Replacements in a minibinder against a Myxococcia NAD(P)-binding protein

The target was an NAD(P)-binding domain-containing protein from Myxococcia.

Target sequence: MRVFVAGATGATGAVFVPLAAARGHELRLHVRPQTAARHAFGQDPRAQVLDLADHDALDAAVRGCDAVVSLVGTMRARFGAGDTYESADIGSTRQLVEAAKREGVSRFLLLSSFGAGGMGAYLKMKGECERIVREAPGLRWTIFRPAALVSPEGEAGGAHGKREVPAVAVAAGALMRRLPGLRDMADDWRPIPLEVLATAMVAVLETPRDNCILSGRDLWPLGGA

Starting binder sequence: DDDDDDDDDAIDYILGMAPIFFEQLSRQIRKHLSASSGSSSSSASSLLIILLMIVESIYSFIEFAAYVIEKANDDDDDDDD

The predicted pose of the binder on its target:
Amino acid sequence: MRVFVAGATGATGAVFVPLAAARGHELRLHVRPQTAARHAFGQDPRAQVLDLADHDALDAAVRGCDAVVSLVGTMRARFGAGDTYESADIGSTRQLVEAAKREGVSRFLLLSSFGAGGMGAYLKMKGECERIVREAPGLRWTIFRPAALVSPEGEAGGAHGKREVPAVAVAAGALMRRLPGLRDMADDWRPIPLEVLATAMVAVLETPRDNCILSGRDLWPLGGA
Amino acid sequence: DDDDDDDDDAIDYILGMAPIFFEQLSRQIRKHLSASSGSSSSSASSLLIILLMIVESIYSFIEFAAYVIEKANDDDDDDDD
Repeated sequence: MRVFVAGATGATGAVFVPLAAARGHELRLHVRPQTAARHAFGQDPRAQVLDLADHDALDAAVRGCDAVVSLVGTMRARFGAGDTYESADIGSTRQLVEAAKREGVSRFLLLSSFGAGGMGAYLKMKGECERIVREAPGLRWTIFRPAALVSPEGEAGGAHGKREVPAVAVAAGALMRRLPGLRDMADDWRPIPLEVLATAMVAVLETPRDNCILSGRDLWPLGGA
Repeated sequence: DDDDDDDDDAIDYILGMAPIFFEQLSRQIRKHLSASSGSSSSSASSLLIILLMIVESIYSFIEFAAYVIEKANDDDDDDDD
């Protein structure tokens, strides 16, 4: 498939992009102009250096794609000057959905968060991004709601990578897996490796799950765990 | 003290997630109690299962929170677009 990827320079993009490319998908990677000036990613031949508010440039980059994948996610502490959730995440989602509509791209994958639409600025922002996607007429969307994401660095040698689990917690976990609702709840809150999430997203690109919200209980099986 | 701002955002996120977690746990406990009210199961067995539900669920939430705080303290180089 030909896929336009927003947020490709982030931690999720660093795992998703190689996996999707290894599956033979043709990727168009969005890169902001200031990021391209500062980062080797701007030299990638798949890079589409543009501001998402530049409708003509965005439309040209999205034209002929089979799907749009949005991996955009900004924590407040990493905002640049003048950035807010409105100008960063919500604005980006709106621009991507409108470009997909203008160019006739019906498939849209959105990285969201477990608890989207809940209390707090971050969860309210994710809820608004979901609403923009869900309410777009004719869009075949899939929303991904992981709770916590574990980067490859965190798995490979972080302090939490060697955490001992008490015997009582092991026994309680085994019991919870036998109770249907509890297994699903445990999977929804269990931290998800970025490789599991990225594998699940590639699987949904290849076998569509239209108008679905996927949480950890769905993502673990799709990611091959 | 820039690290304090990152920790505040992570704490606010965890606090926003906490009500969702406890509502889910409460629903599961009520579901278990409803299922056992129609059976001959002993009260001690039900209480033990509820206790294990609480212990495992709280451990899972603590693990979630620990990852969120650790990620916030990764003063990094991600996509600062």

All structures and effects on binding described here were predicted by computation, not measured.

The first mutant combined p.Met17Leu and p.Phe64Ile and ranked worse than the starting design. In the binder's first helix, Met17 had packed against target Phe114, Leu123 and Trp189, while Phe64 in the second helix had met target Ala147, Ala148 and Trp189. The mutant could not be placed reliably on the target. The shorter, branched side chains may have fitted this hydrophobic surface poorly, but neither replacement could be blamed individually.

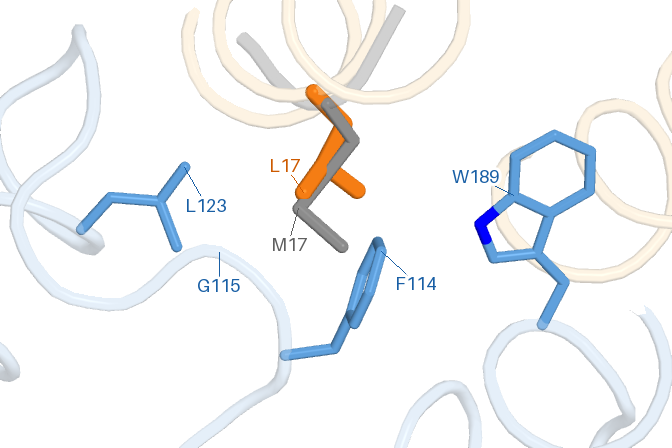
The p.Met17Leu site with target Phe114, Gly115, Leu123 and Trp189, showing the old side chain in gray, the new in orange and target residues in blue. These views use one predicted model apiece and draw its polar contacts as dashes; some don't hold up in repeat predictions, and the text doesn't count them.

With p.Asp9Glu, the ranking stayed about the same. Asp9, in the first helix, had formed a salt bridge with target Arg76 and a hydrogen bond to the Ala77 backbone. The longer glutamate only grazed target Tyr85, while binder Asp80 gained a salt bridge with target Arg32, possibly compensating. The starting design remained the running best.

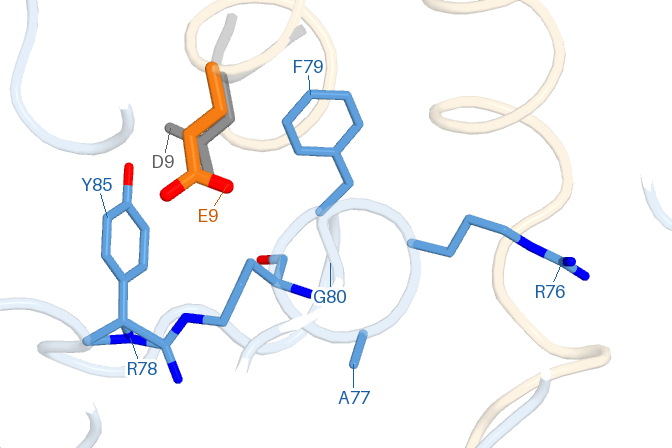
The p.Asp9Glu site with target Arg76, Ala77 and Tyr85.

The p.Glu70Gln mutant ranked level with the running best and was set aside. Both side chains rested against target His160 from the second helix, suggesting that this contact did not need a negative charge.

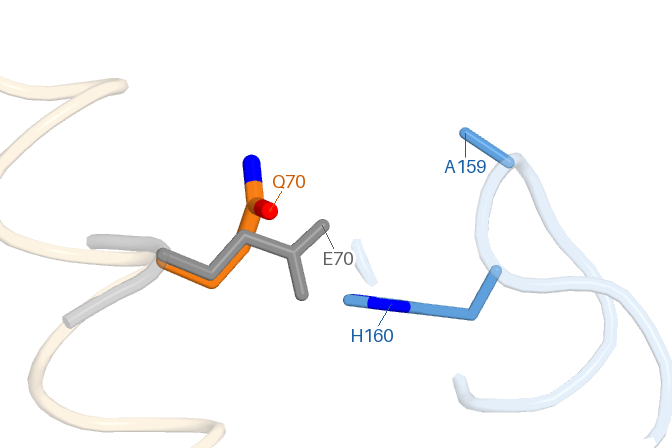
The p.Glu70Gln site with target Ala159 and His160.

Introducing p.Met17Lys gave a poorer predicted binder. Where methionine had nestled among target Phe114, Leu123 and Trp189, lysine left the binder without a dependable placement. It is similarly long and flexible, but burying its charge among these nonpolar residues was probably costly.

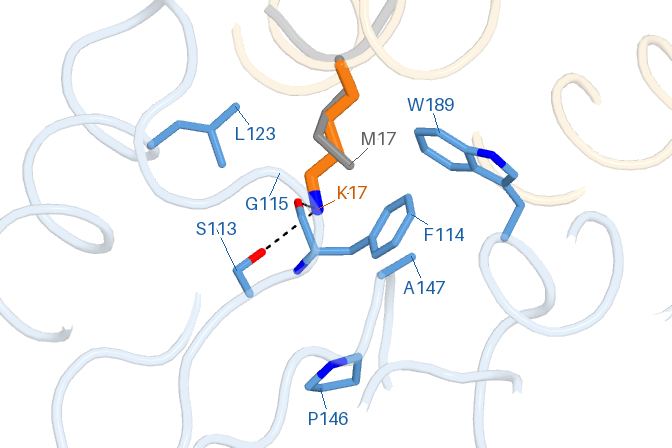
The p.Met17Lys site with target Phe114, Leu123 and Trp189.

The p.Glu63Tyr mutant ranked better and became the running best. Glu63, in the second helix, had lain against target Pro191, whereas tyrosine packed on target Val165 and Ala169, a nonpolar patch that plausibly suited a ring more than a carboxylate. The binder also shifted, bringing its Ile49, Met53 and Glu56 against target Pro180, Leu179 and Leu175, respectively, so the benefit may have extended along the helix.

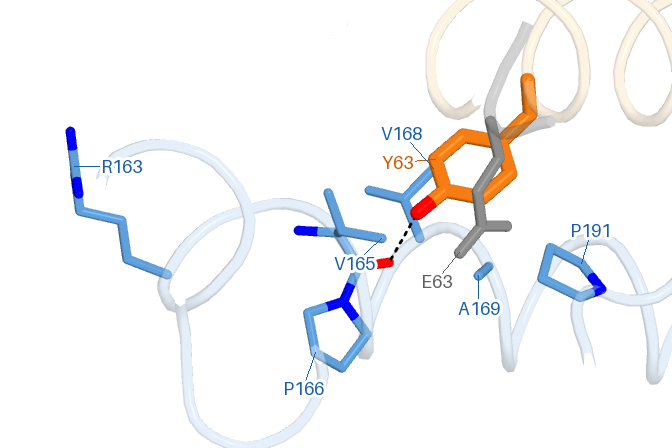
The p.Glu63Tyr site with target Val165, Ala169 and Pro191.

On that background, p.Phe21Leu ranked worse. Phe21 in the first helix had spanned target Met185 and Trp189, but leucine reached only the tryptophan. As the binder moved, its Met17 picked up target Gly115, while its Ile49, Met53 and Glu56 lost contacts with target Pro180 and Leu179. The larger ring seemed to help seat both helices.

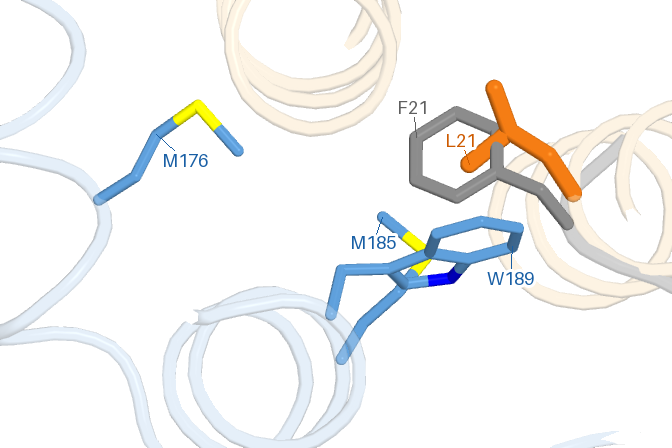
The p.Phe21Leu site with target Met176, Met185 and Trp189.

Next came p.Glu56Ala, a better predicted binder that took over as the running best. Glu56 in the second helix had pressed against target Leu175 and Leu179, and alanine instead met Leu175 and Met176. Removing a charge from these greasy surroundings probably outweighed the loss of contact between binder Tyr59 and target Ala172.

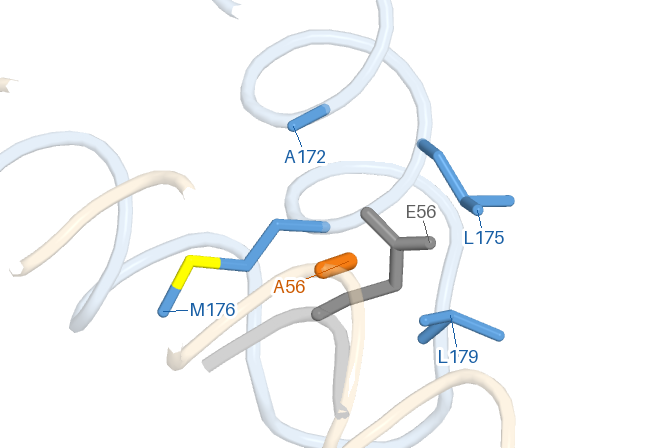
The p.Glu56Ala site with target Leu175, Met176 and Leu179.

Together, p.Asp6Ala and p.Asp80Asn left the ranking essentially unchanged and were not kept. Near the start of the first helix, Asp6 had brushed target Ala77, and alanine merely brushed Arg76. Position 80, in the binder's tail, found no consistent partner with either side chain, so there was apparently little to lose.

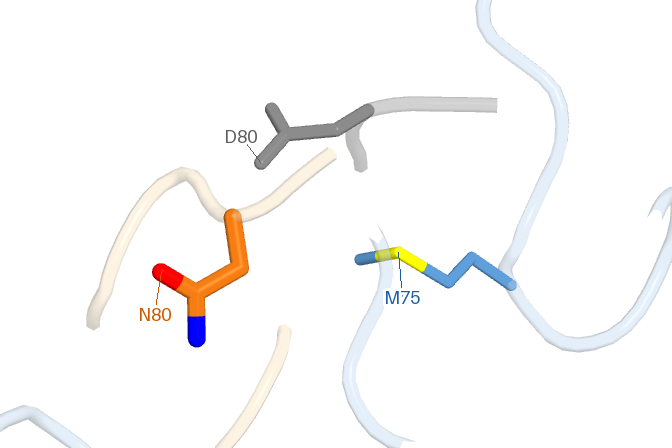
The p.Asp80Asn site near target Met75, with the old binder superimposed on the new pose.

The p.Glu70Val mutant also ranked alongside the running best. By this stage Glu70 had no persistent contact with the target. Valine packed against target Arg163, and a repositioning brought binder Asp5 onto target Ala77, but these additions brought no clear predicted gain, and glutamate stayed.

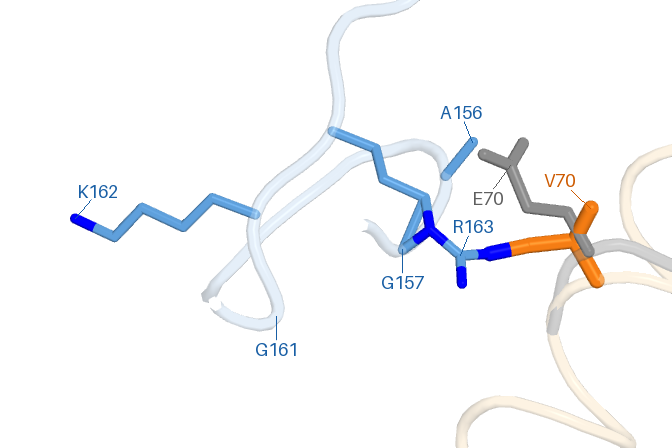
The p.Glu70Val site with target Lys162 and Arg163.

A mutant carrying p.Phe61Leu was a poorer predicted binder. Both phenylalanine and leucine packed against target Trp189 from the second helix, so the contacts alone did not explain the drop. The ring may have covered the tryptophan more fully or supported the binder's own fold.

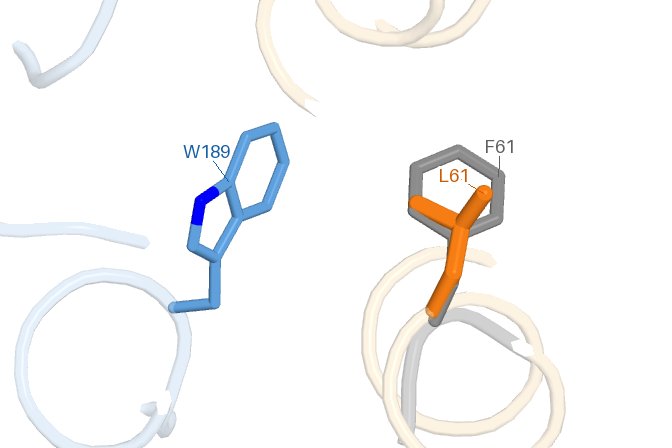
The p.Phe61Leu site with target Trp189.

Reversing the terminal charge with p.Asp81Lys made no appreciable difference to the ranking and was not adopted. Neither residue held a stable contact with the target, as might be expected at the end of a mobile tail.

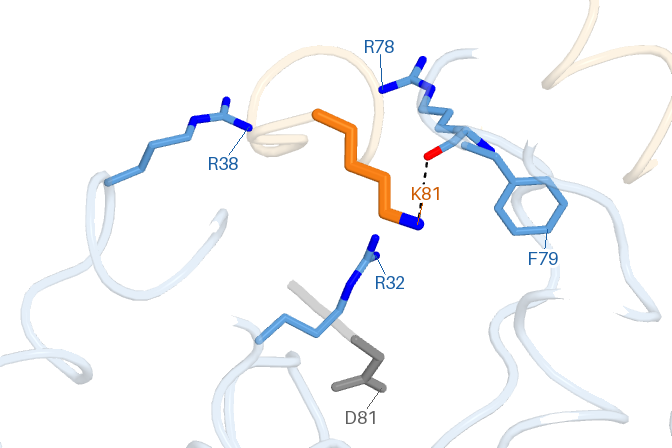
The p.Asp81Lys site with target Arg32, Arg38 and Arg78, with the old binder superimposed on the new pose.

The pair p.Leu25Gln and p.Tyr67His ranked worse. In the first helix, Leu25 had lightly touched target Leu182 and Met185, and glutamine only skimmed Met185. In the second, Tyr67 had packed on target Leu149, Val150 and Pro191; histidine kept the latter two and hydrogen-bonded to the Leu149 backbone. The binder shifted, and its Tyr59 regained target Ala172. Reduced hydrophobic coverage could explain the decline, although the two replacements were not tested separately.

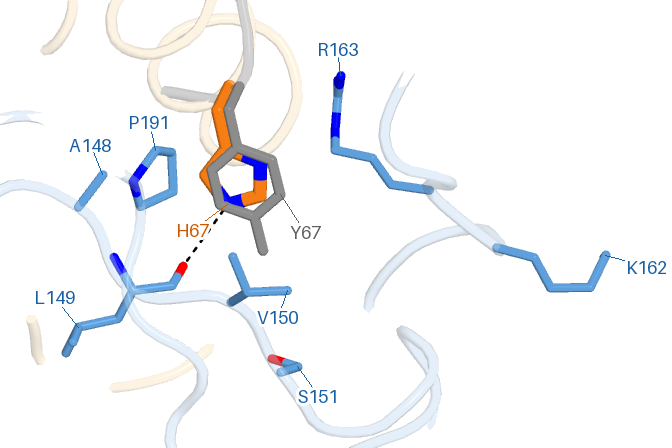
The p.Tyr67His site with target Leu149, Val150 and Pro191.

For p.Gly16Ile, the ranking was much the same, and the running best stood. Gly16 in the first helix had made only glancing contact with target Met119 and Leu123, whereas isoleucine packed on Met119. The binder moved, its Tyr13 trading a hydrogen bond with target Ser113 for one with the Phe114 backbone and leaving Tyr122. Binder Met17 lost target Leu123, while binder Leu25 gained target Leu182. Gains and losses appeared to cancel.

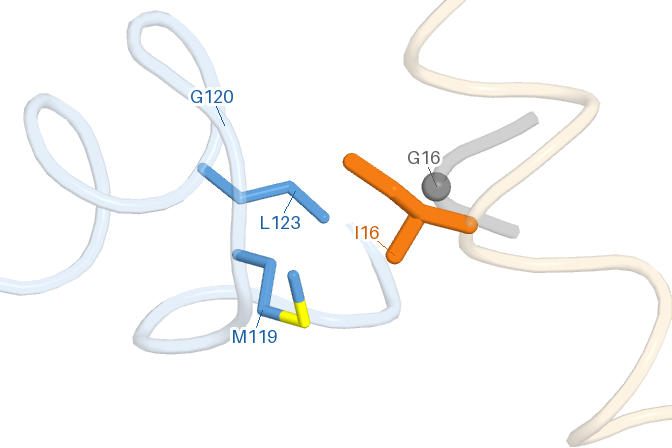
The p.Gly16Ile site with target Met119, Gly120 and Leu123.

Combining p.Tyr13Phe with p.Gly16Asp produced a better predicted binder and a new running best. In a shifted pose, Phe13 retained the tyrosine's packing on target Tyr122 and Leu123 but gave up its hydrogen bond to Ser113. Asp16 packed on target Met119, which glycine had scarcely reached. The hydroxyl was evidently dispensable in this combination, but the gain could not be assigned to either replacement. Isoleucine had also reached Met119 without benefit, so that contact alone was an unlikely explanation.

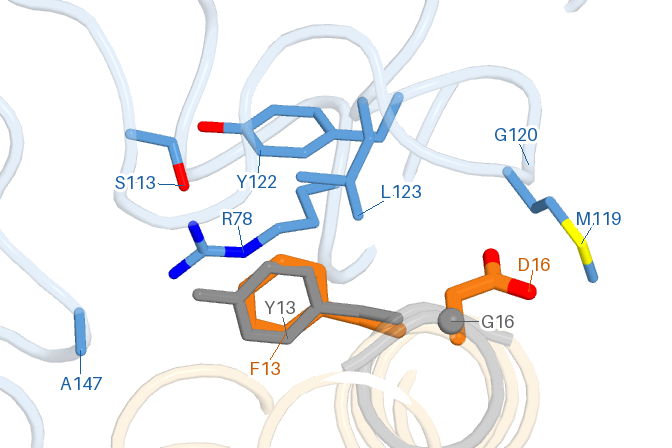
The p.Tyr13Phe and p.Gly16Asp sites with target Ser113, Met119, Tyr122 and Leu123.

The p.Gln28Met mutant ranked worse than this running best. Gln28 in the first helix had lain against target Gly181 and Leu182, whereas methionine met Leu182 and Met185. The binder shifted, its Ile20 and Ser57 reaching target Gly115 and Met185, and its Gln24 hydrogen-bonding to target Asp188. However, binder Phe13, Phe21 and Ile49 lost target Leu123, Met176 and Pro180, respectively. That hydrophobic packing was probably worth more than the new contacts.

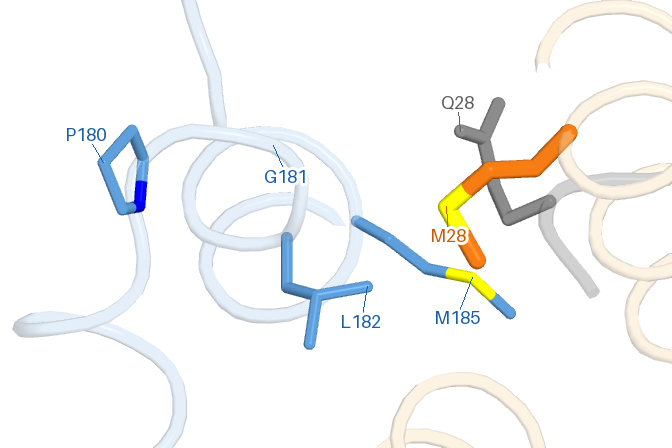
The p.Gln28Met site with target Gly181, Leu182 and Met185.

The best design overall carried p.Tyr13Phe, p.Gly16Asp, p.Glu56Ala and p.Glu63Tyr. It ranked far better than the start, and its interface was predicted with confidence.

Final binder sequence: DDDDDDDDDAIDFILDMAPIFFEQLSRQIRKHLSASSGSSSSSASSLLIILLMIVASIYSFIYFAAYVIEKANDDDDDDDD

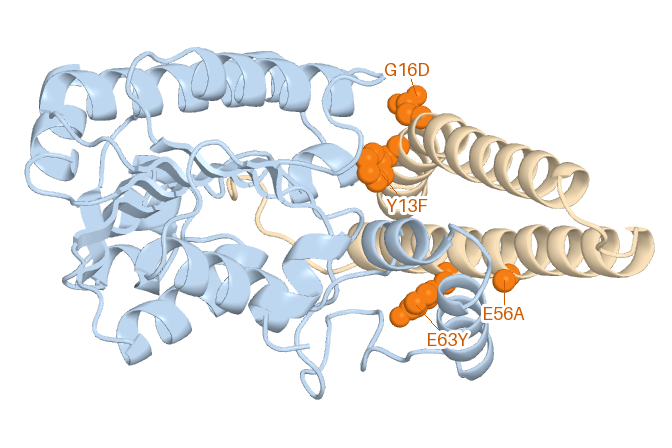
The whole final complex, with the target in pale blue, the binder in pale orange and side chains that differ from the start as orange spheres.

The predictions favored a largely hydrophobic face built from both helices. Around target Trp189, they preferred methionine at binder position 17 and phenylalanine at 21 and 61. Binder Phe64 and Tyr67 covered the target's 147–150 stretch and seemed worth keeping, though each was changed only in a pair. The second helix did better with a small, uncharged residue at 56, against target Leu175 and Met176, and an aromatic at 63, against target Val165 and Ala169. In the first helix, Phe13 and Asp16 were favored together, beside target Met119, Tyr122 and Leu123, and glutamine was preferred to methionine at 28.

The changes to avoid were a charge at 17, shrinking the aromatics around target Trp189, and added hydrophobicity that dislodged existing packing. Replacements at binder positions 6, 9, 70, 80 and 81 made little predicted difference, even though the acidic tail reached target Arg32, Arg38 and Arg76 in the final model.